Student: How does an antibody grip a surface crowded with both positive and negative charges, where every polar contact competes with water? That is the problem on these helices of the exodeoxyribonuclease 7 small subunit from Desulfitobacterium hafniense.

Target: MNKELSFEEGIEHLERIVRELEQKEVPLEQALNLFRQGIELVQKCNNQLDYAEKQMQILLENPNGELEVRPADFPVEG

Starting antibody Fv: VH: QVQLQESGPGLVKPSETLSLTCTVSGFSDSDASWHWVRQAPGKGLEWLGVIYSKGFTNYNTPFTSRLTISVDTSKNQFSLKLSSVTAADTAVYYCARERHSVIDHWGQGTLVTVSS VL: EIVLTQSPDFQSVTPKEKVTITCRASQSISSHLHWYQQKPDQSPKLLIKHASKLESGIPSRFSGSGSGTDFTLTINSLEAEDAATYYCQQDFTVTPTFGQGTKLEIK

Co-folded model of the target and the binder:
Amino acid sequence: MNKELSFEEGIEHLERIVRELEQKEVPLEQALNLFRQGIELVQKCNNQLDYAEKQMQILLENPNGELEVRPADFPVEG
Amino acid sequence: QVQLQESGPGLVKPSETLSLTCTVSGFSDSDASWHWVRQAPGKGLEWLGVIYSKGFTNYNTPFTSRLTISVDTSKNQFSLKLSSVTAADTAVYYCARERHSVIDHWGQGTLVTVSS
Amino acid sequence: EIVLTQSPDFQSVTPKEKVTITCRASQSISSHLHWYQQKPDQSPKLLIKHASKLESGIPSRFSGSGSGTDFTLTINSLEAEDAATYYCQQDFTVTPTFGQGTKLEIK
Repeated sequence: MNKELSFEEGIEHLERIVRELEQKEVPLEQALNLFRQGIELVQKCNNQLDYAEKQMQILLENPNGELEVRPADFPVEG
Repeated sequence: QVQLQESGPGLVKPSETLSLTCTVSGFSDSDASWHWVRQAPGKGLEWLGVIYSKGFTNYNTPFTSRLTISVDTSKNQFSLKLSSVTAADTAVYYCARERHSVIDHWGQGTLVTVSS
Repeated sequence: EIVLTQSPDFQSVTPKEKVTITCRASQSISSHLHWYQQKPDQSPKLLIKHASKLESGIPSRFSGSGSGTDFTLTINSLEAEDAATYYCQQDFTVTPTFGQGTKLEIK
């Protein structure tokens, strides 16, 4: 659907959201909207970190270049 | 090269809803955000709001109760509705594209006059 | 709200001279500051992004500098076609704001 933001772009956007929430006099409806956006963005960034950690664990567990524990937990989420 | 073109009525009566459409052509960009900005005659630029490709919106605080921005990806269009207009809403309305954290392209603008 | 204050509001300038326009932010915005040119009866055009990066296709006589709260747009050798209103804009938050504009005219 949407082109995936890079992790760094996602963090930058999240920082802009946080900076907006820290501004004076943010109306409640806008704050809730921003918070919802932020939660979705955090979940996306966490998924990117989880994927990276799984790739690193595979490499560390097979230092000889063989991936014994290939992604047997195939990324069904994509 | 991306092109943005605003369209809609140039005259709107007070208390009615101003409705504009921006047609995007020349580039499909799933990571872009789409802005509306206006400029009253002889005045500076005023940001109204943005819609992201995922459909979230952020509106400038004074407009949160009156402004709706929406997107129709099948038509490469996004739109503006501003309700309960007054003469203070008379302005040139621009649509604009944001990519890589900067607004890099603007439409030609369309003058909307609010008058009885 | 992050307020951007430009100086001067208006300047009448001789061709070939150096022009400096300033933008001051009401709080630190790091380098989240962009410059636009708007010629009469035209839409704004991006000149400088992220405080100092020249947009593709913009003449090299334009340059930007600054970070934090104080930013400068410089036109090194003014051309007649540079007569316009210049705006700074910040997007440090998800609510962008613009400076009030600086109008340059040719003497």

Tutor: Every structure here, and every gain, loss or tie, is computed rather than measured. Antibody residues carry HC or LC for heavy or light chain, numbered sequentially along each; unlabelled residues are the target's. The parent is the best design so far.

Student: The first design changes HC D to Y at position 31, S to P at 53 and F to S at 56. The first two originally graze K3 and N2, respectively; the phenylalanine rests against Q37 and E40. What is the expected outcome?

Tutor: Probably unchanged binding, so the parent stays. HC Y31 meets E4 and L5, HC P53 meets K3 and L5, and HC S56 keeps only Q37. Gains and losses may cancel.

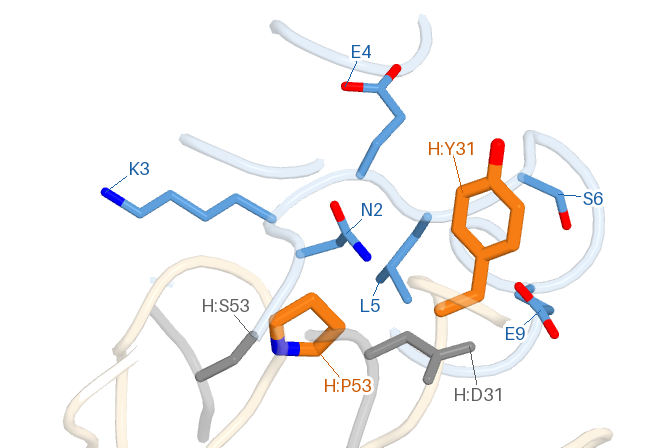
HC D to Y at position 31 and S to P at 53 near K3, E4 and L5, with old side chains gray, new ones orange and target residues blue. Dashes in these pictures mark polar contacts in a single prediction; the text counts only contacts that most of the models share.

Student: Next come HC S to F at position 30, F to Q at 56 and N to Y at 58, plus LC F to Q at 92. The originals touch, in order, K3, Q37/E40, N33/Q37 and R19. Should we expect a gain?

Tutor: No, predicted binding is neutral. The antibody shifts, bringing HC Q56 to the target's N-terminal loop and HC Y58 to H13 and Q37, apparently trading comparable contacts.

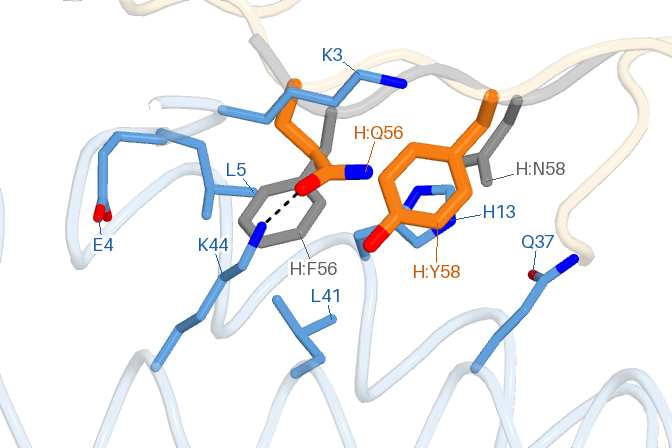
HC F to Q at position 56 and N to Y at 58 near E4, H13 and Q37, with the parent superimposed.

Student: Take HC E to Q at position 98 and S to Q at 101, with LC Q to H at 27 and T to W at 93. HC E98 forms a salt bridge with R16, LC T93 touches R19, E20 and Q23, and the others make glancing contact. Can this out-bind the parent?

Tutor: No, it is predicted to fall far short, with no reliable placement. Losing the salt bridge or crowding in tryptophan could be responsible.

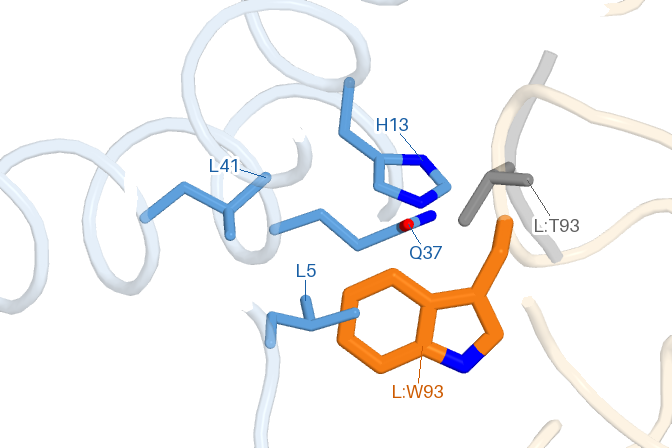
LC T to W at position 93, with L5, H13, Q37 and L41 drawn and the parent superimposed.

Student: HC N58 hydrogen-bonds to N33 and Q37, and LC T93 to E20. Does changing HC N to Y at position 58 and LC T to I at 93 gain or lose affinity?

Tutor: It gains greatly in predicted affinity and becomes the parent. HC Y58 bonds to E20 and contacts Q30 and L34. LC I93 gives up its hydrogen bond but still lies against R19, E20 and Q23, whose side-chain carbons may suit a nonpolar neighbor.

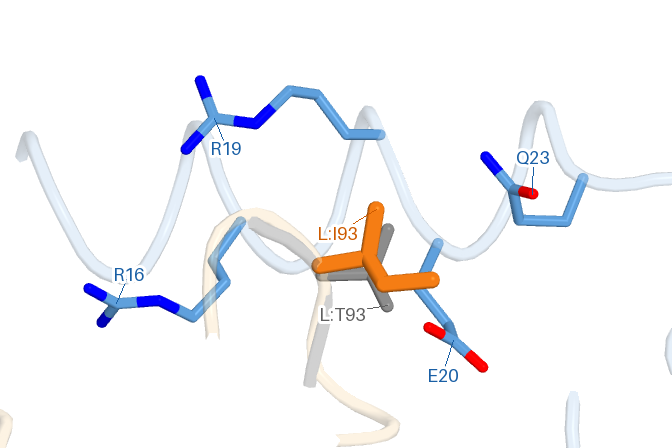
LC T to I at position 93 beside R19, E20 and Q23.

Student: Now HC Y to N at position 58 removes that ring, alongside LC D to S at 91 and F to Y at 92. The aspartate pairs with R16, and the phenylalanine contacts R19. Is this weaker?

Tutor: Slightly stronger, in fact, by prediction, and all three carry forward. HC N58 regains N33 and Q37, LC S91 bonds to R16 through its backbone, and LC Y92 retains R19. That HC tyrosine seems dispensable, hinting that LC I93 drives the previous gain.

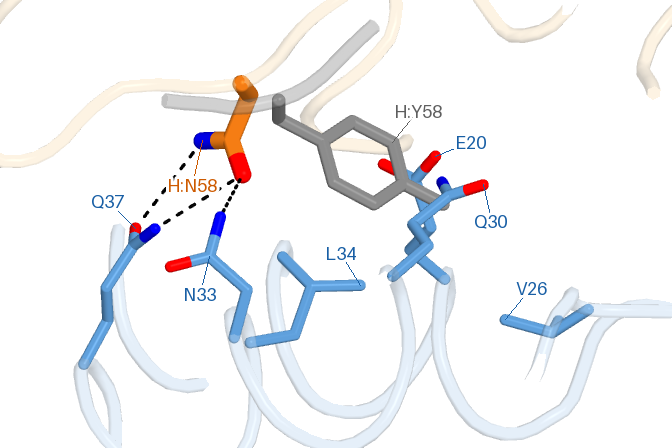
HC Y to N at position 58 near E20, N33 and Q37.

Student: What should we expect from HC Y to W at position 52, N to Y at 58 and D to S at 104, plus LC Y to F at 92? The originals touch H13, N33/Q37, nothing consistently, and R19.

Tutor: Probably diminished binding. HC W52 bonds to H13 and HC Y58 to E20, but the antibody shifts, placing HC D29 and HC D31 near E4. Charge repulsion may outweigh the new bonds.

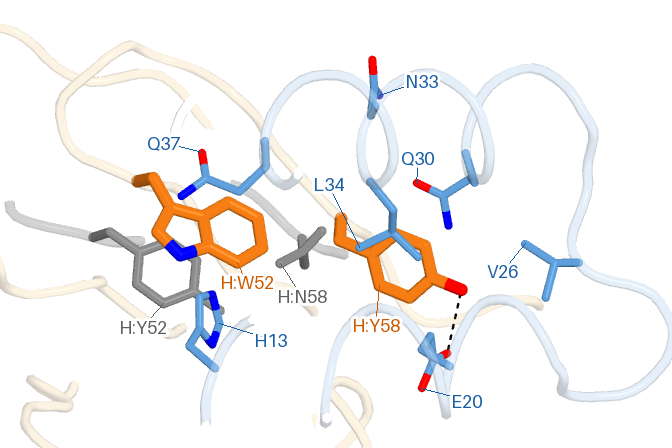
HC N to Y at position 58 and Y to W at 52 near H13, E20 and Q37.

Student: Consider HC D to Y at position 31, Y to W at 52 and K to F at 54, with LC Y to F at 92. The aspartate touches L5 near E9, the lysine pairs with E40 near K44, and the tyrosines contact H13 and R19. Is this a gain-of-binding design?

Tutor: Yes, it gains predicted binding and becomes the parent. HC Y31 lies against E4, L5 and E9, and HC F54 against K44; the other rings keep their partners. Replacing two like-charge encounters with aromatic packing plausibly repays the lost salt bridge.

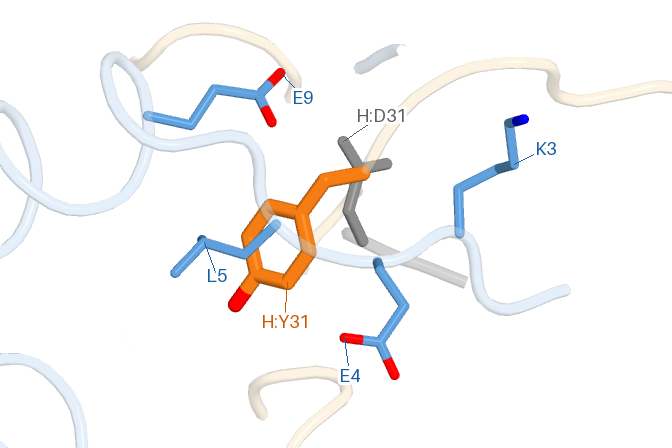
HC D to Y at position 31 beside E4, L5 and E9.

Student: Can HC W to T at position 52 and S to Q at 101, with LC H to E at 32 and S to P at 91, beat this parent? The originals contact H13, E12/R16, R19 faintly, and R16.

Tutor: No, its modelled binding falls far short. The antibody shifts, HC T52 and LC E32 have no stable partners, and HC Q101 touches R16 without serine's hydrogen bonds. Several supports probably fail together.

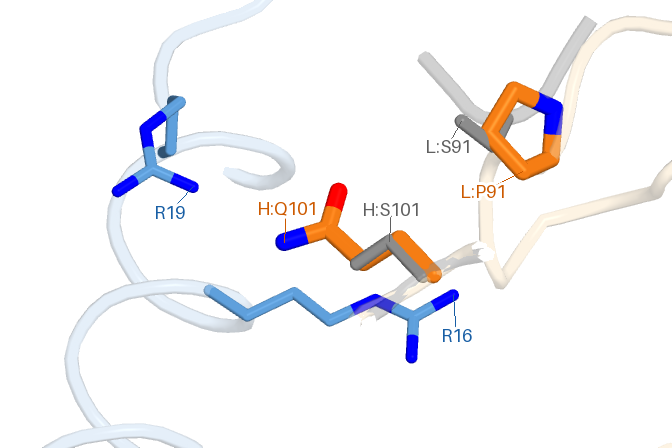
HC S to Q at position 101 and LC S to P at 91 near R16 and R19, with the parent superimposed.

Student: Explain whether affinity rises or falls with HC F to A at position 54, plus LC F to Y at 92 and I to T at 93. These currently cover K44, R19 and R19/E20/Q23.

Tutor: Predicted affinity falls. HC A54 scarcely reaches K44, LC Y92 keeps R19, and LC T93 bonds to E20. The added bonding seems not to replace the lost nonpolar surface.

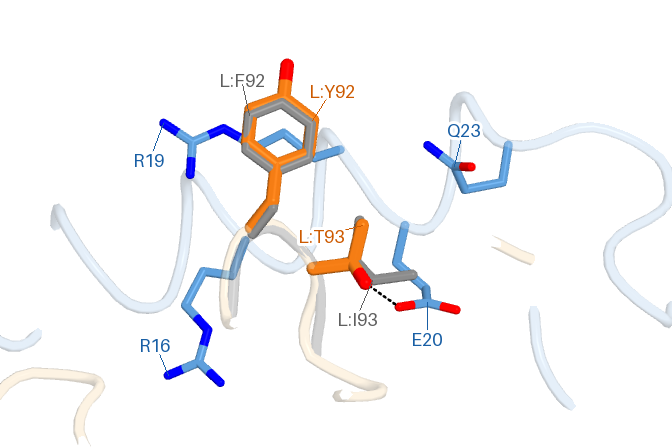
LC I to T at position 93 and F to Y at 92 near R19, E20 and Q23.

Student: I wonder whether HC F to R at position 54, N to A at 58 and S to E at 101 weaken binding. The ring touches K44, asparagine bonds to Q37, and serine to E12 and R16.

Tutor: Yes, it is predicted to be weaker. HC R54 pairs with E40, but HC A58 loses Q37 and HC E101 sits near the like-charged E12, both plausible costs.

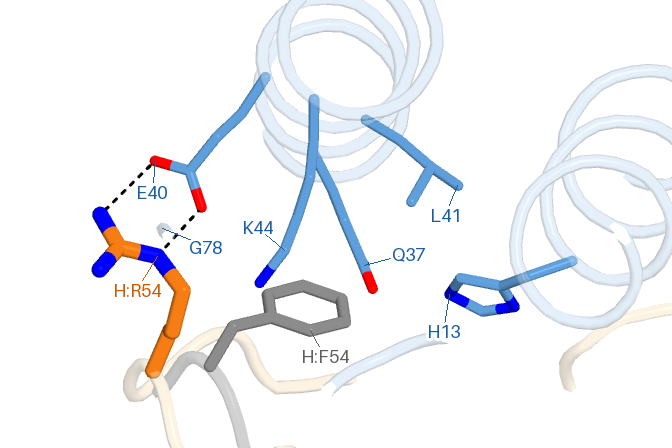
HC F to R at position 54 near E40, K44 and G78.

Student: What is expected of HC W to F at position 52, F to S at 56 and S to G at 101, with LC I to T at 93? The originals meet H13, Q37/E40, E12/R16 and R19/E20/Q23.

Tutor: Probably diminished binding. Most partners remain, although HC G101 only grazes R16. All four side chains shrink, so the fit may loosen.

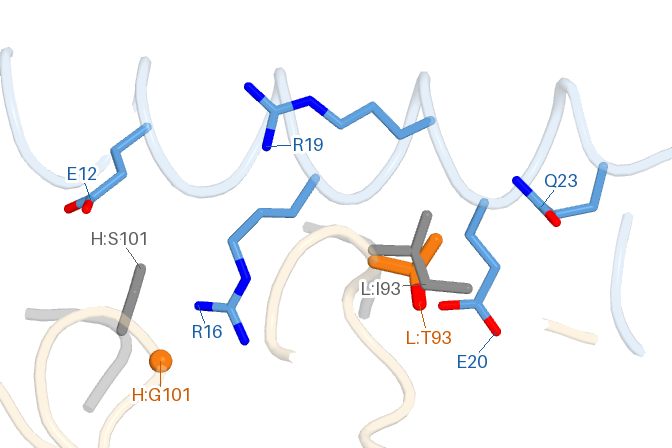
LC I to T at position 93 and HC S to G at 101 near E12, R16 and E20.

Student: Next are HC Y to P at position 31 and F to K at 54, with LC I to Y at 93 and V to D at 94. The originals cover E4/L5/E9, K44, R19/E20/Q23 and R16/I17/L34. Does this count as a gain?

Tutor: No, it loses heavily in the predictions, and no trustworthy arrangement emerges. Burying aspartate against the nonpolar I17 and L34 is one suspect among four.

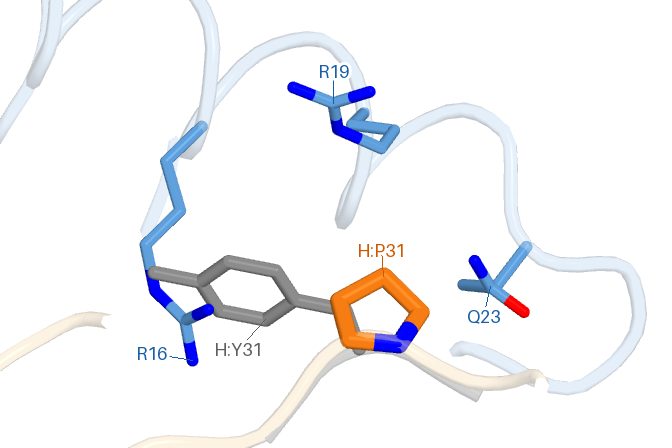
HC Y to P at position 31, with R16, R19 and Q23 drawn and the parent superimposed.

Student: Can HC W to E at position 52 and N to H at 58, plus LC T to A at 95, out-bind the parent? Their present partners are H13, Q37 and E20.

Tutor: No, it is expected to fall short. HC H58 bonds to E20, but HC E52 leaves H13 and LC A95 keeps only its backbone bond to E20. Either loss could matter.

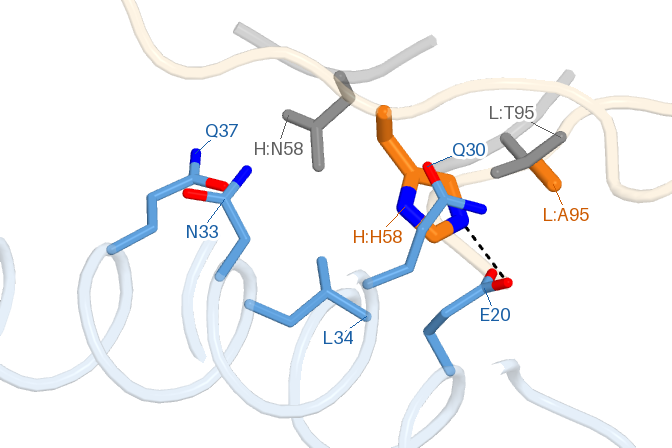
HC N to H at position 58 and LC T to A at 95 near E20, Q30 and L34.

Student: Does affinity rise or fall with HC S to Q at position 53 and S to Y at 101? The first serine brushes N2 and K3; the second bonds to E12 and R16.

Tutor: Neither; computed affinity is conserved. HC Q53 bonds to the backbone of S6, while HC Y101 covers E12 and R16 and bonds to E15 and R19. HC Y31 loses E4 and L5, perhaps offsetting this.

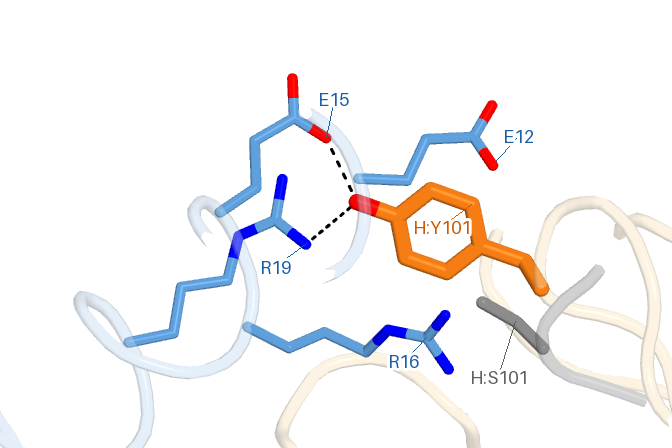
HC S to Y at position 101 among E12, E15, R16 and R19.

Student: Would HC W to Y at position 52 and LC F to Y at 92, which touch H13 and R19, make a weaker binder?

Tutor: Not weaker, just equivalent by prediction, with both contacts retained. This undoes two of the parent's four newest mutations, so their joint gain probably comes from HC Y31, HC F54 or both.

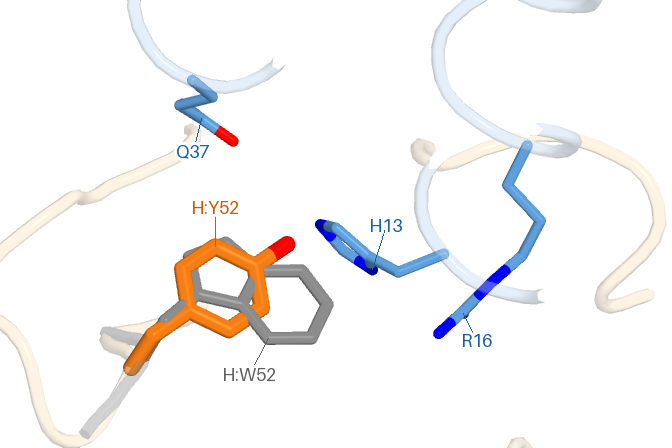
HC W to Y at position 52 near H13, R16 and Q37.

Student: What is the likely outcome of HC S to Q at position 30, Y to N at 31, W to L at 34 and W to T at 52? The serine grazes K3; the rings contact E4/L5/E9, M1 and H13.

Tutor: Probably diminished binding. HC N31 bonds to N2 and E4, but HC L34 loses M1 and HC T52 loses H13. Polar contacts apparently cannot replace three rings.

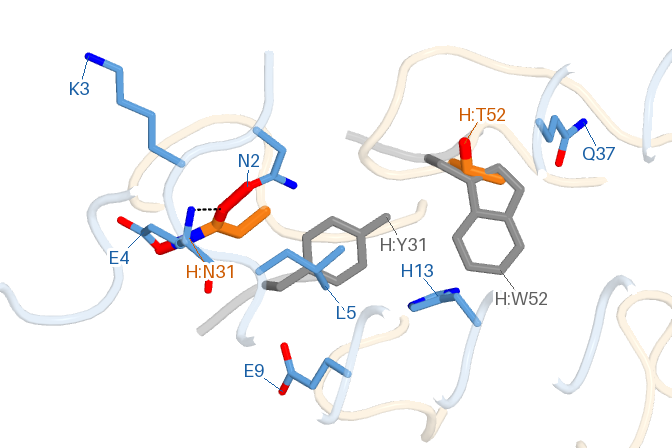
HC Y to N at position 31 and W to T at 52 near N2, E4 and H13.

Student: Should HC W to Y at position 52 and F to Y at 56, currently against H13 and Q37/E40, be considered a gain?

Tutor: No, modelled binding is neutral. Both rings keep their partners, which likely explains the tie, although HC Y56 also reaches R36.

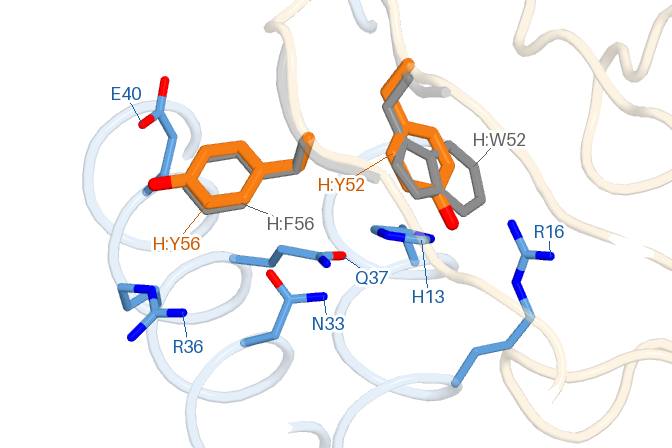
HC F to Y at position 56 and W to Y at 52 near H13, R36, Q37 and E40.

Student: Which design is best overall?

Tutor: The seventh, predicted to bind far better than the start. It carries HC D to Y at position 31, Y to W at 52 and K to F at 54, plus LC D to S at 91 and T to I at 93.

Its sequence: VH: QVQLQESGPGLVKPSETLSLTCTVSGFSDSYASWHWVRQAPGKGLEWLGVIWSFGFTNYNTPFTSRLTISVDTSKNQFSLKLSSVTAADTAVYYCARERHSVIDHWGQGTLVTVSS VL: EIVLTQSPDFQSVTPKEKVTITCRASQSISSHLHWYQQKPDQSPKLLIKHASKLESGIPSRFSGSGSGTDFTLTINSLEAEDAATYYCQQSFIVTPTFGQGTKLEIK

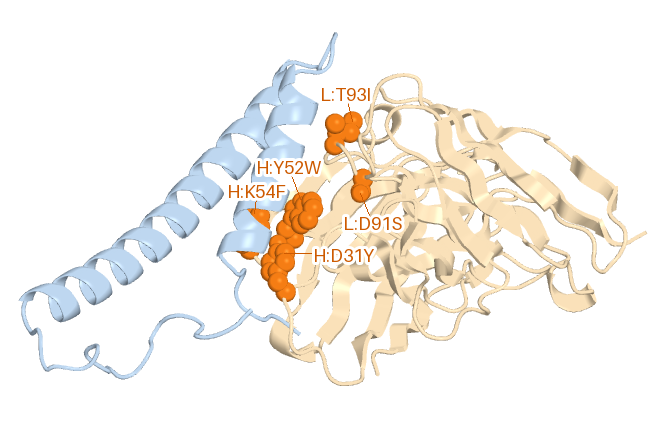
The final complex, with the target pale blue, the antibody pale orange and side chains differing from the start as orange spheres.

Student: So what does this target want?

Tutor: The predictions favor uncharged packing surfaces despite the site's many charges: isoleucine at LC 93 against R19, E20 and Q23, and aromatics at HC 31 by L5 and HC 54 by K44. At HC 52, tyrosine or tryptophan suits H13; HC 56 and LC 92 are more tolerant.

The favored design also keeps LC V94 against I17 and L34, HC E98 paired with R16, and hydrogen bonds from HC N58 to Q37, HC S101 to E12 and R16, and LC T95 to E20.

The predictions discourage acids near E4, E9 or E12, losing the ring at HC 52, bulky aromatics at LC 93 and aspartate at LC 94. Because the mutations come in groups, each single-position preference remains an inference.